# Fitting a nanobody to an HNH endonuclease

A phenylalanine projects from a helix of the target, an HNH endonuclease from Bacteroidota, with an acidic residue about one turn away on either side. A nanobody settling here must accommodate both an aromatic ring and the charges around it.

Target sequence: MRKGISAKLKQQIALRANFRCEYCLLPDKVSFYNFHIDHIRSLKHGGSSEVDNLAYCCPDCNHFKGTDIGSYTIDDELVRFFNPRIELWKDNFEIINGLILSKTDIAKVTEQIFKFNDVDRVIFRIELIKLGLY

Starting nanobody sequence: EVQLVESGGGVVQPGGSLRLSCAASGSIFIIRVMAWYRQAPGKQRELVALILGGDITESADSVKGRFTISRVNAKDTVYLQMNSLRPEDTALYYCYMRILRRDGTAVYWGQGTLVTVSS

Structure prediction before any mutation:
């Protein structure tokens, strides 16, 4: 029988993430919605519920990721998504004027599938930057 | 489709109070921002207050200390508590939300609720 993620574990994961989405860095305090605990390798694909497979995730990233674990590059190579447990965000992404720019193939497929740079998301990050909140 | 419905406007004496409310209904994925704007005759529409999340707010200098934007348990409803009202607060007050729907982002405005401050 699979256990749900306890309130204590959710707090641990949120604290580990410094209360930011570990994919797009959105702080949870600017969201009207509770953040999710994301299975980095989704349960559909055999992922565990152990802390090394869990990420703190905003509603947008959770929605767009779904149960996916990777996608194809422009050169038709299958590449997995960015994994915040084993990779450094700064090695894969860069923030410029509200845009999240991708530095690697892993970052590129992640950015595209998660839709980091949909117009609404970029506008919101620009607003937050002006307020000192992103 | 999304609709914003305002209520709470009316006529009040200087120094009085009013509480405006606005509720969003329809196909909503994520609300980004909730705000109140106002427009007095012959003036441009101006921001009164905005709210992000549960506890991050900004207000126009002209209303600081007198008006408070808030939401309670409902994520699709926003309030504006207006205290110490002055005649210059007379305006049509508009609810504003920026809402992400599955097929894109849109700005929504309520139809406005009139606040008149007069003796």

All structures and binding outcomes here are computed, and none has been tested by experiment. Residues are numbered sequentially along each chain, without an antibody numbering scheme.

That phenylalanine is target F124, flanked by D120 and E127. Initially, the binder's CDR1 loop touches F124 and spans target F32, Y33 and the helix bearing D60 and H63. CDR2 lies against target K29, V30, L131 and L133, while CDR3 meets D120 and E127. Each design is made from, and compared with, the best so far, called the incumbent.

## Design 1: R32N

Should the binder carry R32N in CDR1, its affinity is predicted to rise. The arginine forms salt bridges with target D60 and D120 and rests against F124, but it also sits near the positive charge of target R121. Asparagine simply hydrogen-bonds to D60. In CDR3, binder R98 now reaches target F124, and binder L100 meets target D60 and H63. Less repulsion and closer CDR3 packing plausibly outweigh the lost salt bridges. R32N is carried forward.

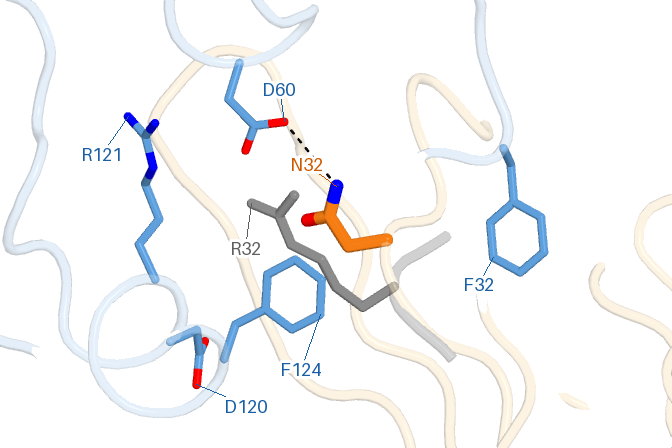
R32N, with the old side chain gray, the new one orange, and target F32, D60, D120, R121 and F124 blue. Each close-up shows one of several predicted models, with close polar atoms joined by dashes; only those that persist from model to model count as bonds in the text.

## Design 2: T105L

By the model's reckoning, the CDR3 variant T105L is a weaker binder than the incumbent. Threonine lies against target D120, and leucine extends that contact to R121. However, binder R98 loses its salt bridge to target E127, and a greasy side chain among charged residues may be poor compensation. T105 stays.

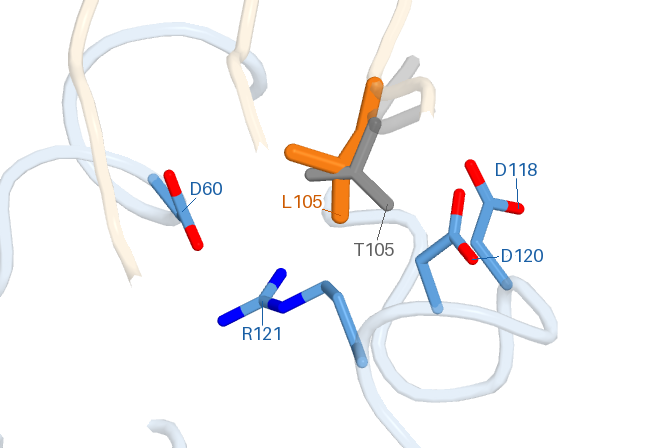
T105L beside target D118, D120 and R121.

## Design 3: I30V and I56S

With I30V and I56S, the binder is expected to hold the target far less avidly. In the incumbent, I30 of CDR1 nestles against target Y33 and P59, and I56 of CDR2 against target K29 and V30. The variant cannot be placed reliably on the target. Both mutations remove nonpolar surface, a likely cost, but their effects cannot be separated. Neither is kept.

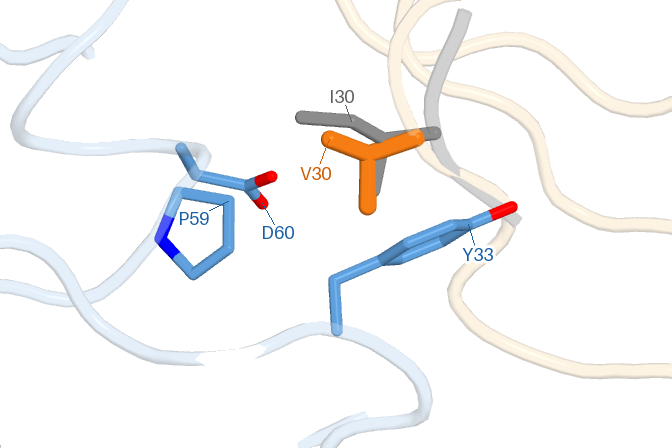
I30V beside target Y33, P59 and D60.

## Design 4: F29M and L100R

The prediction for F29M with L100R: probably a much worse binder. F29 in CDR1 contacts target H63, while L100 in CDR3 lies across target D60, H63 and F64. No dependable pose emerges for the variant. Arginine might pair with D60 in principle, yet it may fit poorly where leucine sits, and the methionine could also be responsible. The incumbent stands.

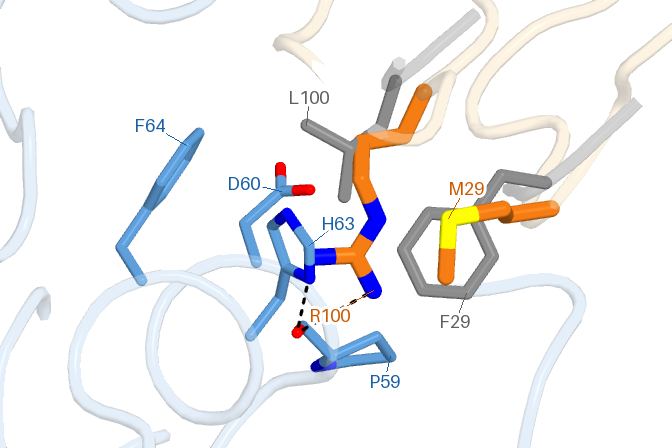
F29M and L100R with target P59, D60, H63 and F64.

## Design 5: I30M

Should the binder carry I30M, its predicted affinity falls. Methionine touches target Y33 and P59 just as isoleucine does, but its CDR1 neighbors suffer: I31 loses contact with target F32, and N32 loses its hydrogen bond to target D60. The branched isoleucine may help hold the loop in position, and it is retained.

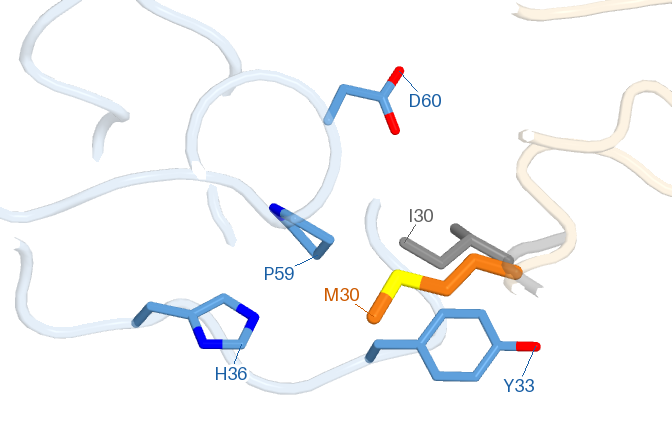
I30M among target Y33, H36, P59 and D60.

## Design 6: G54D

The model rates the G54D variant a far weaker binder than the incumbent. This CDR2 glycine only grazes target K29 and S31. Although aspartate could complement the lysine's charge, the variant finds no convincing position on the target. Perhaps the loop needs a backbone shape that glycine adopts more easily. G54 stays.

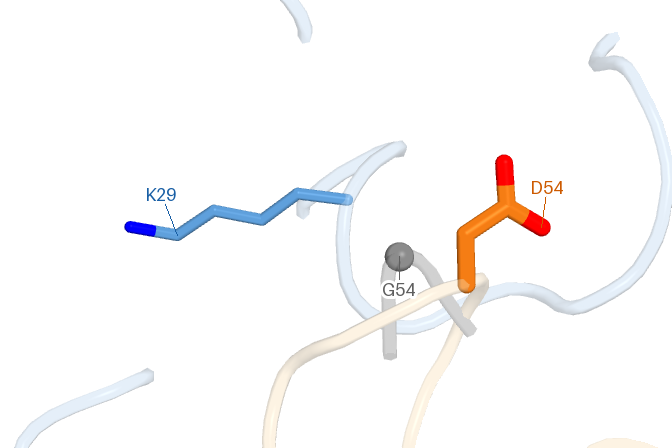
G54D next to target K29.

## Design 7: V33E and R98Y

With V33E and R98Y, the binder is predicted to grip the target far more avidly. In CDR3, R98 lies against target D120 and F124, hydrogen-bonds to the D120 backbone and forms a salt bridge with E127. Tyrosine keeps the packing and gives up those polar links. In CDR1, glutamate preserves valine's contact with target F124 but brings a like charge near E127. Elsewhere, binder L50 gains contact with target L131, and binder V107 with target D120.

An aromatic neighbor for F124 and broader packing may outweigh the apparently poorer electrostatics, though neither mutation can be credited alone. Both join R32N in the incumbent.

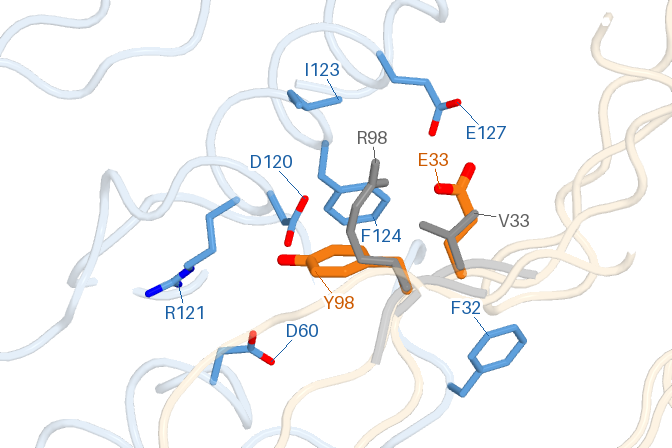
V33E and R98Y with target D120, R121, F124 and E127.

## Design 8: G53N and T105N

For G53N with T105N, the forecast is a much worse binder. G53 in CDR2 makes a backbone-to-backbone hydrogen bond with target V30, and T105 in CDR3 now rests on target R121. The variant's placement is too uncertain to assign contacts. A side chain at position 53 could obstruct the close approach of the backbones, but T105N may contribute too. Both are dropped.

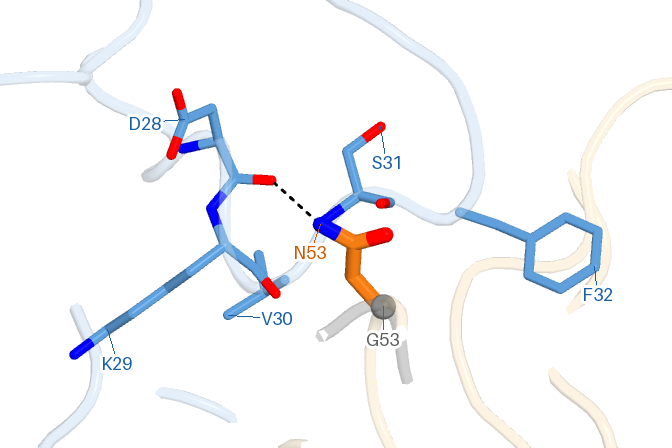
G53N beside target K29, V30, S31 and F32.

## Design 9: G53Y

Should the binder carry G53Y alone, its affinity is expected to fall steeply. Where glycine bonds to the backbone of target V30, tyrosine leaves the model without a trustworthy complex. This time the loss belongs to position 53, which may lack room for a ring or depend on glycine's flexibility. The incumbent is unchanged.

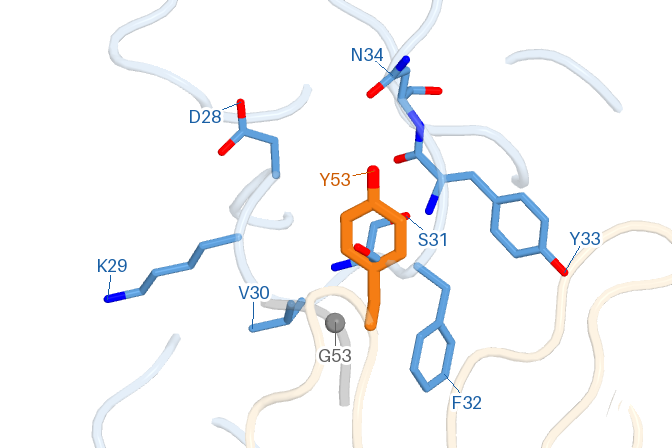
G53Y laid onto the earlier design's pose, alongside target residues D28 through N34.

## Design 10: E33Y

By the model's reckoning, the CDR1 variant E33Y binds more weakly than the incumbent. Tyrosine maintains the contact with target F124 and removes the like charge near E127. Binder L52 also gains contact with target L128, binder R102 meets target H63, and binder T105 hydrogen-bonds to target D120. These seemingly favorable changes do not explain the result. E33 stays.

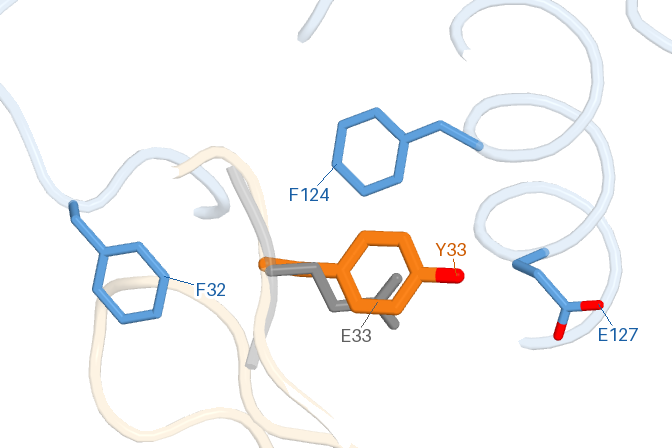
E33Y with target F32, F124 and E127.

## Design 11: N32Q

With N32Q, the modeled binder holds the target less avidly. Both amides hydrogen-bond from CDR1 to target D60, so the contacts offer no clear cause. Glutamine's extra methylene may mean restraining a more flexible side chain for the same bond. N32 is retained.

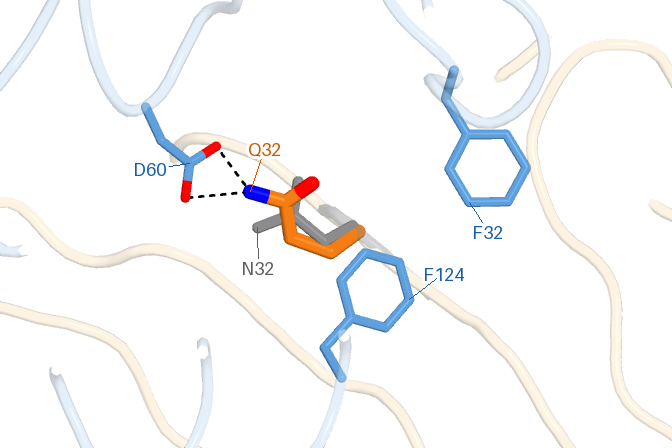
N32Q with target F32, D60 and F124.

## Design 12: L100W

The computed verdict on L100W in CDR3: probably a much worse binder. Leucine fits against target D60, H63 and F64, whereas tryptophan touches only H63. The broad, rigid indole seems unable to settle against this helix, so a larger side chain ends up with less contact. L100 stays.

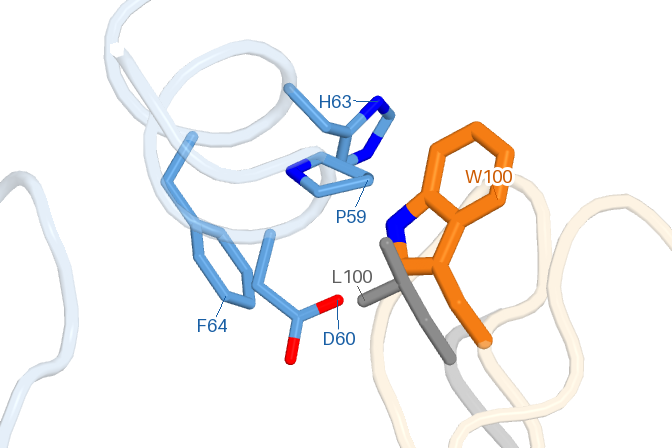
L100W beside target P59, D60, H63 and F64.

## Design 13: F29L

Should the binder carry F29L in CDR1, its computed affinity rises. Leucine preserves the contact with target H63, which evidently does not require an aromatic partner here. In CDR2, binder I51 gains contact with target F32, suggesting that the smaller residue lets the nanobody seat itself a little differently. F29L enters the incumbent.

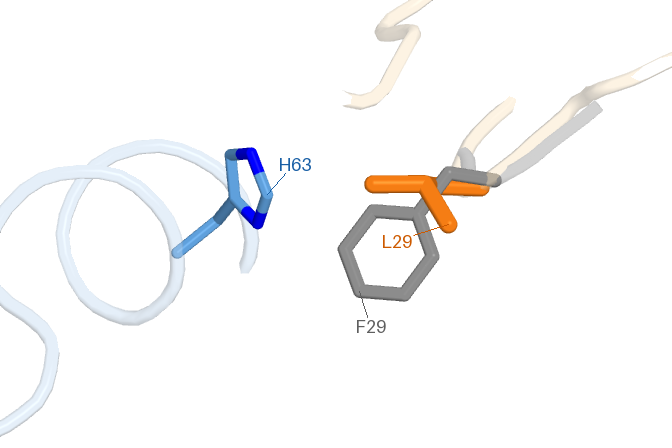
F29L next to target H63.

## Design 14: G53S

In the model's estimation, the G53S variant is a weaker binder than the incumbent. Serine trades glycine's backbone bond with target V30 for a hydrogen bond to the backbone of target K29. Binder L50 gains contact with target E127, but binder I56 loses target L133. Even a small side chain appears to shift CDR2, and the mutation is discarded.

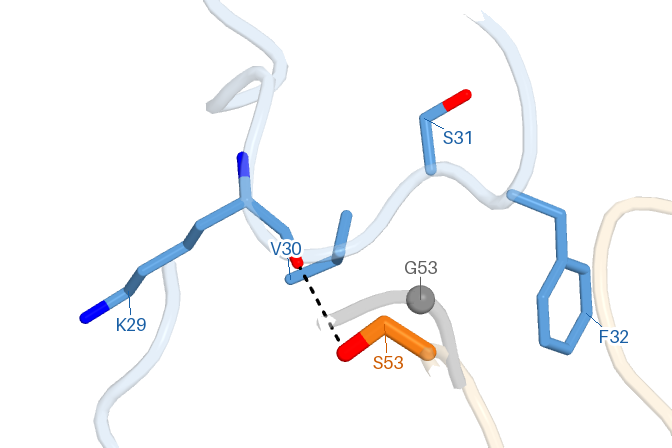
G53S beside target K29, V30, S31 and F32.

## Design 15: G53V

With G53V, the binder is predicted to bind far less avidly. No credible pose replaces the one in which glycine bonds to target V30. Valine branches close to the backbone and restricts its shape, which may be why it fares worse than serine. G53 stays.

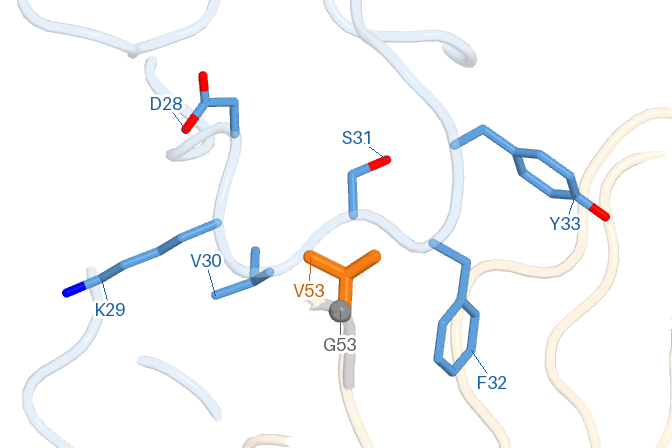
G53V alongside target residues D28 through Y33.

## The final design: F29L, R32N, V33E and R98Y

Design 13 is the best overall. It has a confidently modeled interface and is predicted to bind far better than the starting nanobody.

Final sequence: EVQLVESGGGVVQPGGSLRLSCAASGSILIINEMAWYRQAPGKQRELVALILGGDITESADSVKGRFTISRVNAKDTVYLQMNSLRPEDTALYYCYMYILRRDGTAVYWGQGTLVTVSS

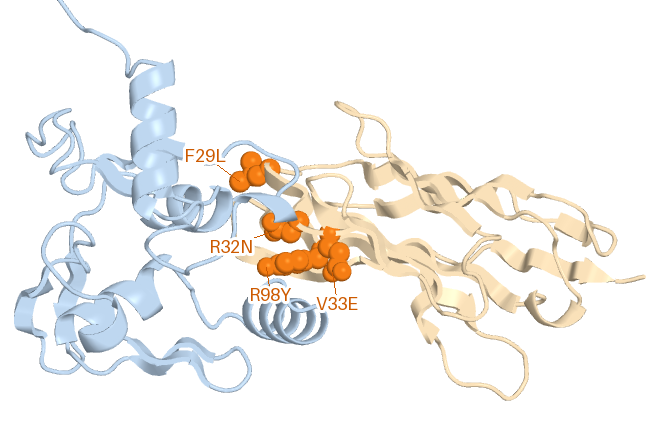
The final complex, with the target pale blue, the binder pale orange and the side chains that differ from the start as orange spheres.

## What this target wants from a binder

In CDR1, the predictions favor leucine at position 29 against target H63, isoleucine at 30 against target Y33 and P59, and a short, neutral asparagine at 32 bonding to target D60. Around target F124, they prefer binder E33 and Y98, which were introduced only as a pair. In CDR3, a medium-sized aliphatic residue, L100, suits the surface formed by target D60, H63 and F64.

In CDR2, they favor glycine at 53, whose backbone bonds to target V30, and glycine over aspartate at 54. Nonpolar binder residues L50, I51, L52 and I56 supply the surrounding packing against target V30, F32, F124, L131 and L133.

The predictions argue most consistently against adding a side chain at binder position 53. They also disfavor longer residues at 32, methionine at 30, tyrosine at 33, tryptophan at 100 and leucine at 105. Despite the site's acidic residues, close fit appears to count for more than salt bridges.